# Minibinder design against a Thermomicrobium BFN domain-containing protein

Target sequence: MSDLVPIVVQGISWSQQHGQPLVLLRGLGTDCWFAVSADVEEARAFSSCTCTAERTRRRLARLASQLLRVAGGEIEQIVLRVDGEQILRAHLLVRSSTGTTTVETFGLDALVLAAELGIMPVMRWQELAALAASSQRAENASDETATELPPAIQRLLAELEERGFGTDDS

Starting binder, 74 residues: SRERKERILEEFRKELQEWLRENGKDAEVDFRYYENPEGEPRVLFFLDGDDLDEEVVQIAPNLSYRLERIFRAQ

The predicted pose of the binder on its target:
Amino acid sequence: MSDLVPIVVQGISWSQQHGQPLVLLRGLGTDCWFAVSADVEEARAFSSCTCTAERTRRRLARLASQLLRVAGGEIEQIVLRVDGEQILRAHLLVRSSTGTTTVETFGLDALVLAAELGIMPVMRWQELAALAASSQRAENASDETATELPPAIQRLLAELEERGFGTDDS
Amino acid sequence: SRERKERILEEFRKELQEWLRENGKDAEVDFRYYENPEGEPRVLFFLDGDDLDEEVVQIAPNLSYRLERIFRAQ
């Protein structure tokens, strides 16, 4: 019940040489994050939610919501999962006058839908914690600064925390 | 104040970009600031490069998270 954690998109990384983009997700208010693979068009949906090209995708999500409402239903909850193939999945809990139905879809599609509809997707804490631990193990080989920031950046953060702003406020 | 936060993010972008260069990483980094409808600060990072180093992937999200907390406290 209170083991569900809201999930936000924290960032996107991708390779210019046809690598597979990664979408980075974080449990809101926690240090736990994980990465999932995405294709280029999926990554664009998150990086350019306000651009003209993505207005079509948002319009489709809005239309789907309108059609659902006309049919007497609404999405109550979006629950994210990662399967054994490291694919992000989502279960949409749809409530109607006849009861609650679960619709399964790809999680990245559900993230776009969630953003357009103002619904916070959630994940079970146990799954988020397991994904975060797994991500940390995968990064141990290059772990020189994985848990700590570069010294120059640490100094900038310390100055900002002490003064509340950067070194120049003009 | 949004312009100030964006200037701060550009400073961090430059520092991280220089660190990447000094460590032989071929990646471009960017940060974007926005506020959700409730006024909460959010910092997204973007990485683009030929060699996605797990070390870089870890640094940028942690920095974004810390910046969000700092901006919220302001």
């Amino acid at each position: 019940m209170s083991d569900l954690v809201p999930i936000v998109v924290q960032g996107i990384s991708w390779s210019q040489q046809h690598g597979q983009p990664l979408v980075l997700l974080r449990g809101l208010g926690t240090d736990c994050w994980f990465a999932v693979s995405a294709d280029v068009e999926e990554a664009r949906a998150f990086s350019s939610c306000t651009c003209t090209a993505e207005r079509t995708r948002r319009r489709l999500a809005r239309l789907a919501s309108q059609l659902l409402r006309v049919a007497g239903g609404e999405i109550e909850q979006i629950v994210l999962r990662v399967d054994g193939e490291q694919i992000l999945r989502a279960h949409l809990l749809v409530r109607s006058s006849t009861g609650t139905t679960t619709v399964e879809t790809f999680g990245l599609d559900a993230l776009v839908l969630a953003a357009e509809l103002g619904i916070m997707p959630v994940m079970r804490w146990q799954e988020l914690a397991a994904l975060a631990a797994s991500s940390q193990r995968a990064e141990n080989a290059s772990d020189e600064t994985a848990t700590e920031l570069p010294p120059a950046i640490q100094r900038l953060l310390a100055e900002l925390e002490e003064r509340g702003f950067g070194t120049d406020d003009s | 104040s949004r312009e100030r936060k964006e200037r701060i993010l550009e400073e961090f972008r430059k520092e991280l970009q220089e660190w990447l260069r000094e460590n032989g990483k071929d990646a471009e980094v960017d940060f974007r600031y926005y506020e959700n409808p409730e006024g909460e600060p959010r910092v997204l990072f973007f990485l683009d490069g030929d060699d996605l180093d797990e070390e870089v992937v870890q640094i940028a999200p942690n920095l974004s998270y810390r910046l969000e907390r700092i901006f919220r406290a302001q």

The binder's second strand pairs with the target strand running from Gln10 to Trp14. Its two helices rest against a target helix bearing Ile153, Leu156, Leu157 and Leu160. Nothing here is measured in the lab: both the structures and the verdict on each mutation come from a prediction model.

Mutations are always in the binder. Each round starts from, and is compared with, the parent sequence, meaning the best design so far.

## Round 1

Asp48 to Glu with Tyr65 to Met comes out ahead in the prediction, and both are kept. On the second strand, Glu48 still touches target Trp14 but loses the hydrogen bond to Gln16. On the second helix, Met65 trades target Thr30 for Gln10 while staying against Arg26. A flexible side chain may fit better there, though either mutation could be responsible.

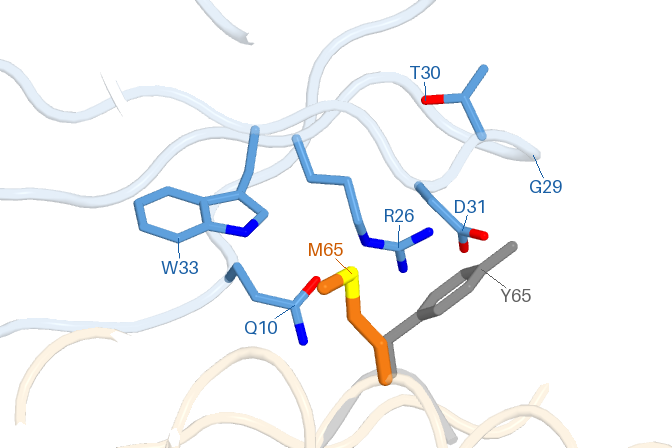
Tyr65 to Met near target Gln10, Arg26 and Thr30, with the old side chain gray, the new one orange and target residues blue. Only one of the repeated predictions is pictured each time, with dashes for its possible hydrogen bonds; the description keeps to bonds found in a majority of the models.

## Round 2

Arg32 to Phe plus Asn62 to Val falls far behind. Arg32, on the first strand, only grazes target Ser47 and Cys49, and Asn62, on the second helix, grazes Thr147. The variant cannot be placed reliably, and such light contacts do not explain why.

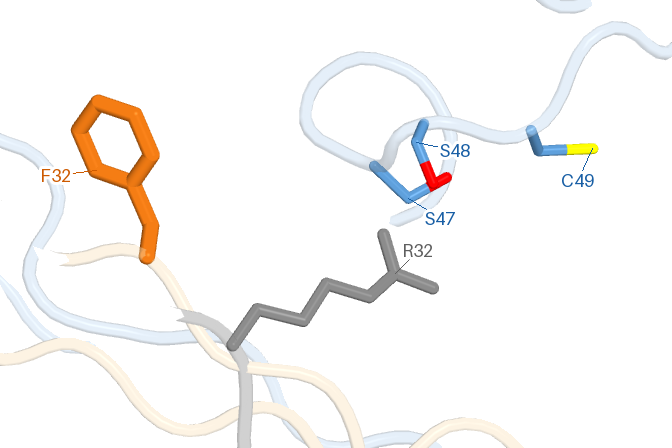
Arg32 to Phe, with target Ser47, Ser48 and Cys49.

## Round 3

Leu44 to Ile finishes level with the parent sequence, which stays. Leucine on the second strand sits against target Val9, Gln10 and Gly11, whereas isoleucine only brushes them. Close hydrophobic packing seems to matter little here.

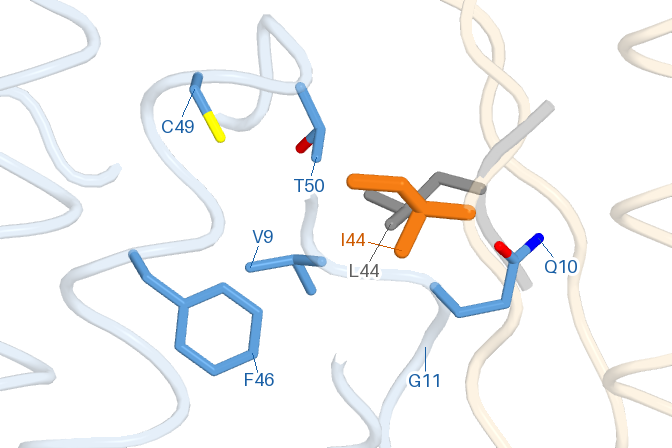
Leu44 to Ile beside target Val9, Gln10 and Gly11.

## Round 4

Together, Phe45 to Leu and Glu48 to Arg come out far behind in the prediction. In the parent sequence, Phe45 forms backbone hydrogen bonds with target Gln10 and Ile12 and reaches Leu24, while Glu48 touches Trp14. No dependable binding arrangement emerges, so the smaller side chain and the charge reversal cannot be judged separately.

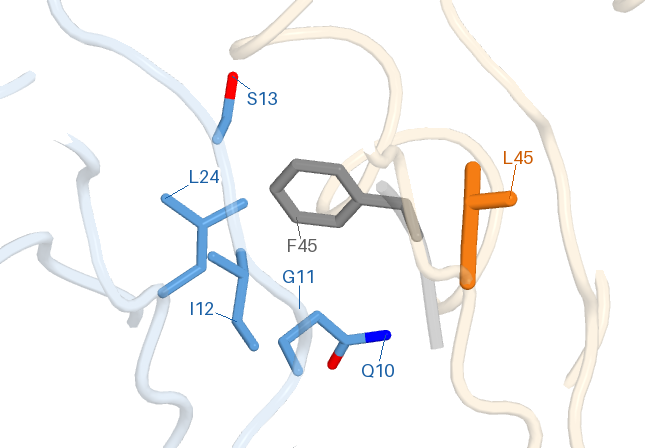
Phe45 to Leu, with target Gln10, Ile12 and Leu24.

## Round 5

Leu44 to Met with Ser64 to Phe comes out behind. Met44 makes only glancing contact with the target strand. On the second helix, Phe64 leans on target Gln10 but cannot replace serine's hydrogen bond to it. Since looser packing at 44 is tolerated in round 3, the lost bond is the likelier cause.

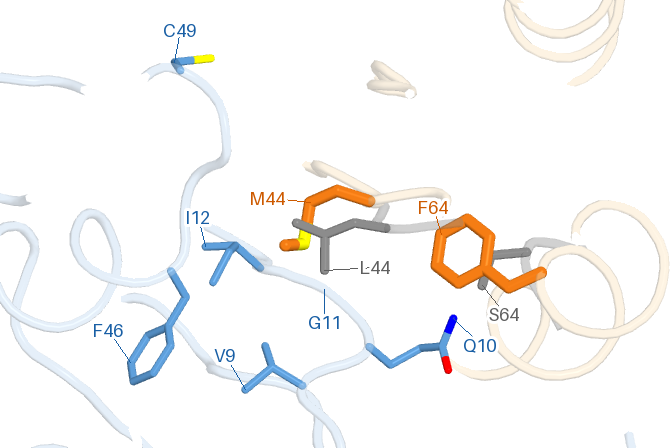
Leu44 to Met and Ser64 to Phe around target Val9, Gln10 and Gly11.

## Round 6

The prediction is about even for Leu44 to Lys, which is not kept. Lysine merely skims target Val9, Gln10 and Gly11, again suggesting that this position does not need a hydrophobic residue.

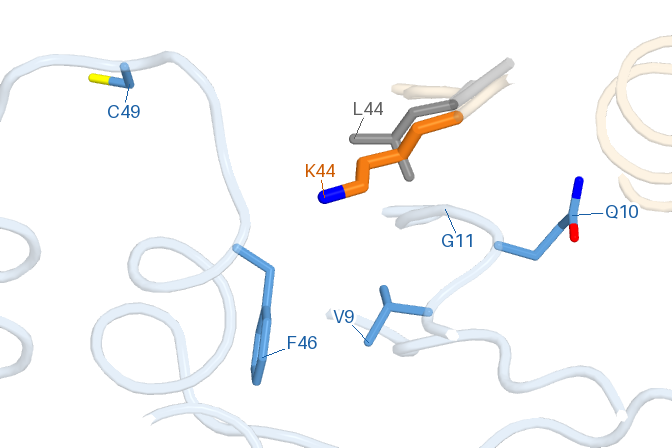
Leu44 to Lys near target Val9, Gln10 and Gly11.

## Round 7

Asn36 to Tyr and Phe46 to Tyr come out ahead and join the parent sequence. Asn36, on the first strand, has no lasting target contact. Tyr36 hydrogen-bonds to the backbone of target Ala114 and Ile119 and nestles against Ala115 and Met120. Tyr46 keeps target Ile12 but loses Ser47. The new patch, which suits a long ring with a polar tip, probably explains the gain, although Tyr36 is not tested alone.

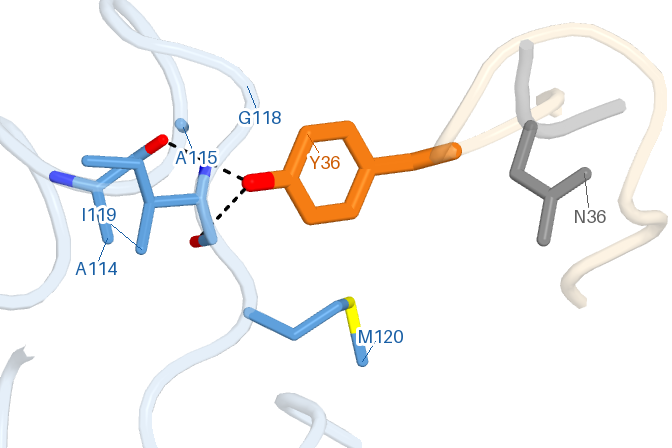
Asn36 to Tyr, with target Ala114, Ala115, Ile119 and Met120.

## Round 8

Leu52 to Val makes little difference and is dropped. This loop residue goes from brushing target Ser15 to resting on it with a backbone hydrogen bond. Bonds to target Gln16 and Gln10 disappear elsewhere, perhaps cancelling the benefit.

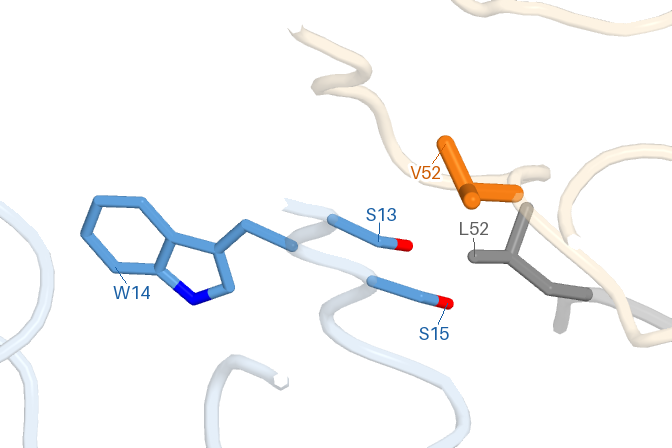
Leu52 to Val beside target Ser13, Trp14 and Ser15.

## Round 9

Phe12 to Val combined with Leu52 to Arg lands behind the parent sequence. On the first helix, Phe12 covers target Ile153, Leu156, Leu157 and Leu160, while the small valine hardly reaches the first two. Arg52 finds no steady partner, and bonds to target Gln16 are lost. Uncovering the hydrophobic helix face is a plausible cause, but the loop may contribute.

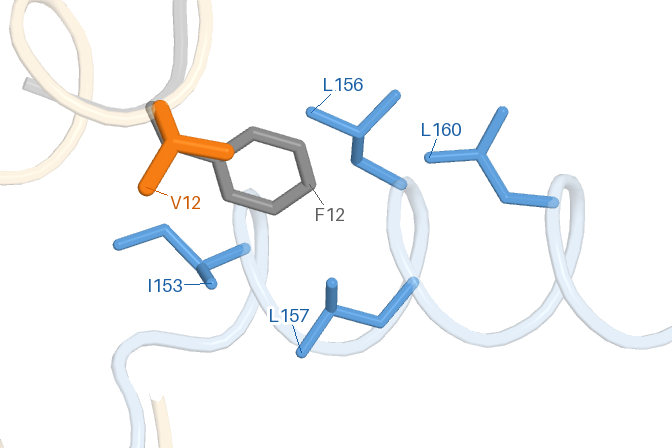
Phe12 to Val facing target Ile153, Leu156, Leu157 and Leu160.

## Round 10

On its own, Leu44 to Arg comes out ahead in the prediction and is carried forward. Arginine gives up leucine's contact with target Gly11, stays against Val9 and adds a hydrogen bond to the Val9 backbone. That bond may matter more than the charge, since lysine makes no such bond and brings no gain.

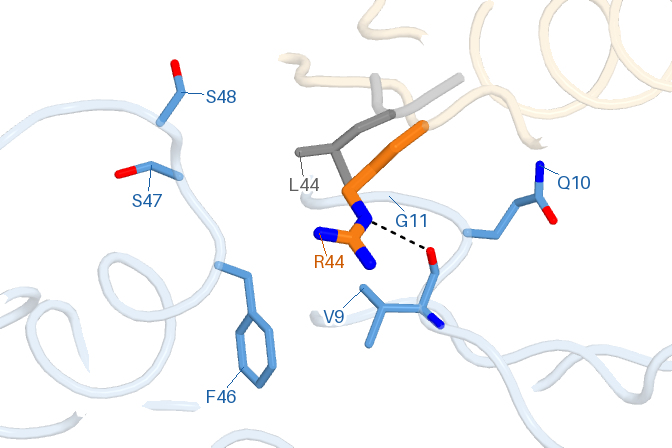
Leu44 to Arg, with target Val9, Gln10 and Gly11.

## Round 11

Gln74 to Asn ends up level, leaving the parent sequence unchanged. Either amide at the binder's C-terminus touches target Phe165, so length appears unimportant.

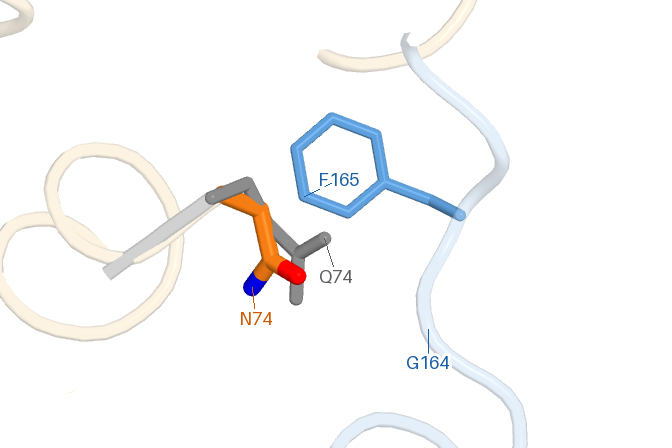
Gln74 to Asn next to target Gly164 and Phe165.

## Round 12

Phe45 to Glu with Leu67 to Trp comes out neither ahead nor behind and is not retained. Glu45 loses target Leu24 but preserves the backbone bonds to Gln10 and Ile12. On the second helix, Trp67 adds target Leu160 to the existing Leu157 contact. Strand pairing may count for more than the ring at 45, or the tryptophan may compensate.

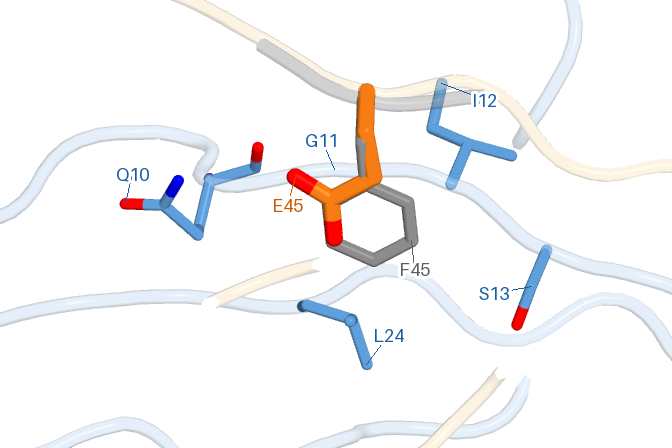
Phe45 to Glu, with target Gln10, Ile12 and Leu24.

## Round 13

The prediction puts Arg32 to His with Gln58 to Arg ahead, and both enter the parent sequence. His32 exchanges a hydrogen bond to target Ser48 for contact with Cys49. On the second helix, Gln58 only grazes target Trp33, whereas Arg58 forms a salt bridge with Glu139. The binder's loop also gains backbone bonds to target Ser15 and Gln16. The charge pairing probably helps, but its share is unknown.

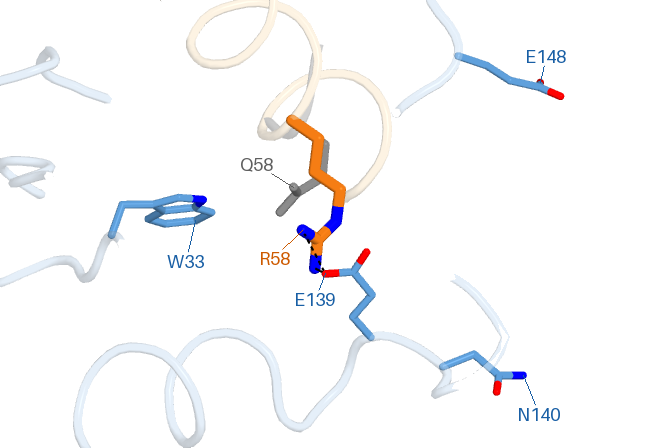
Gln58 to Arg near target Trp33 and Glu139.

## Round 14

Arg44 to Tyr plus Tyr46 to Leu comes out far behind. Tyr44 abandons target Val9 for Gly11, Ile12 and Phe46. Leu46 still touches target Ile12 but cannot make tyrosine's hydrogen bond to the backbone of target Phe46, which Tyr44 takes over. Binder Tyr36 also loses both its backbone partners, suggesting a disturbance that spreads across the sheet.

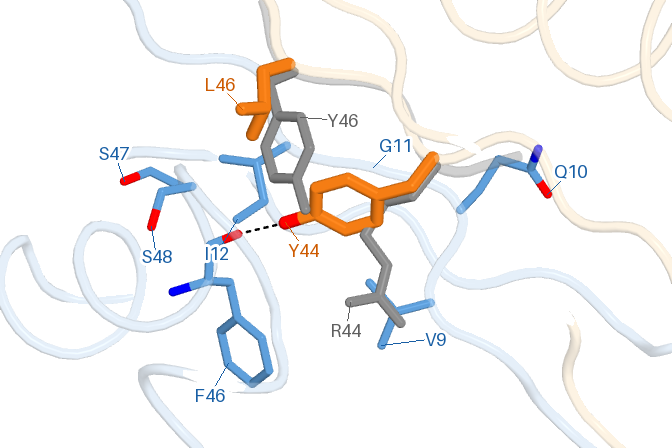
Arg44 to Tyr and Tyr46 to Leu, with target Val9, Ile12 and Phe46.

## Round 15

With Lys5 to Tyr and Gly49 to Leu, the design drops far behind in the prediction. On the first helix, Tyr5 touches target Phe165 just as lysine does. Gly49 ends the second strand with backbone bonds to target Trp14 and Gln16, but Leu49 holds no contact and the binder shifts. This tight junction may need glycine's small size or flexibility.

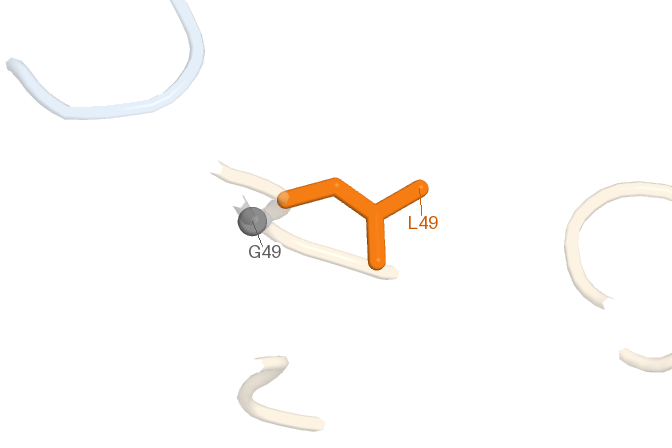
Gly49 to Leu, with the old binder overlaid on the new pose and no target residue near enough to draw.

## Round 16

Ser64 to Asp alongside Arg66 to Phe also comes out far behind. Ser64 hydrogen-bonds to target Gln10, while Arg66, on the same helix, lightly touches Leu149, Leu157 and Glu161. The model cannot settle on a placement for the variant. Both rounds that replace Ser64 lose ground, hinting that it matters, though neither isolates it.

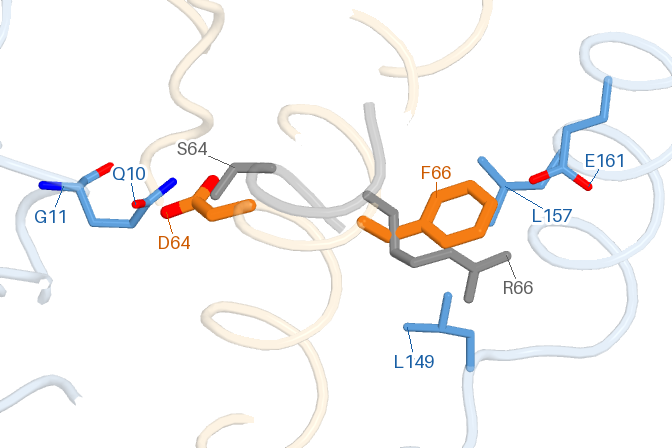
Ser64 to Asp and Arg66 to Phe, with the variant overlaid on the earlier pose beside target Gln10, Leu149, Leu157 and Glu161.

## The resulting design

The best design is the one from round 13: SRERKERILEEFRKELQEWLRENGKDAEVDFHYYEYPEGEPRVRFYLEGDDLDEEVVRIAPNLSMRLERIFRAQ

It carries His32, Tyr36, Arg44, Tyr46, Glu48, Arg58 and Met65. It comes out far ahead of the starting binder in the prediction, with a confidently modelled interface.

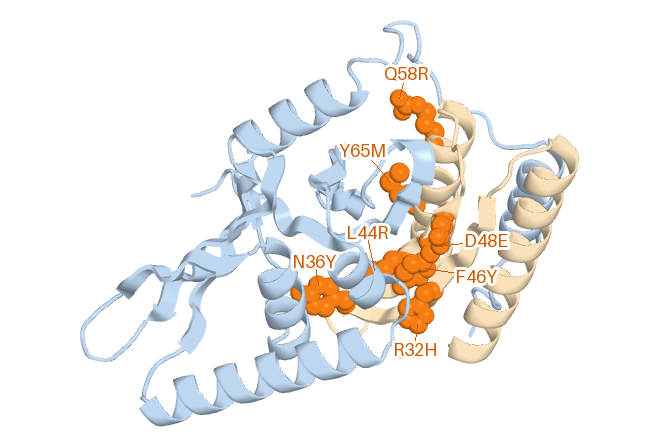
The final complex, with the target pale blue, the binder pale orange and side chains that differ from the start as orange spheres.

## What this target wants

The predictions favor a binder strand, residues 43 to 49, paired with the target from Gln10 to Gln16 and ending in glycine. They also favor a large hydrophobic residue such as binder Phe12 over the target's Ile153 to Leu160 helix face.

Around that core, they favor side chains that reach polar partners. Arg44, bonding to the target Val9 backbone, has the clearest support. Tyr36 by target Ala114 and Ile119, Tyr46 by target Phe46, and Arg58 opposite target Glu139 all arrive in successful pairs, as does the flexible Met65. A small hydroxyl at binder position 64 appears to suit target Gln10.

The predictions disfavor bulk at binder position 49, shrinking Phe12, replacing Ser64, and exchanging Arg44 and Tyr46 for tyrosine and leucine. The Phe32 and Val62 pair and the Leu45 and Arg48 pair also fare badly. All these warnings rest on double mutations, so the blame for any single residue remains an inference.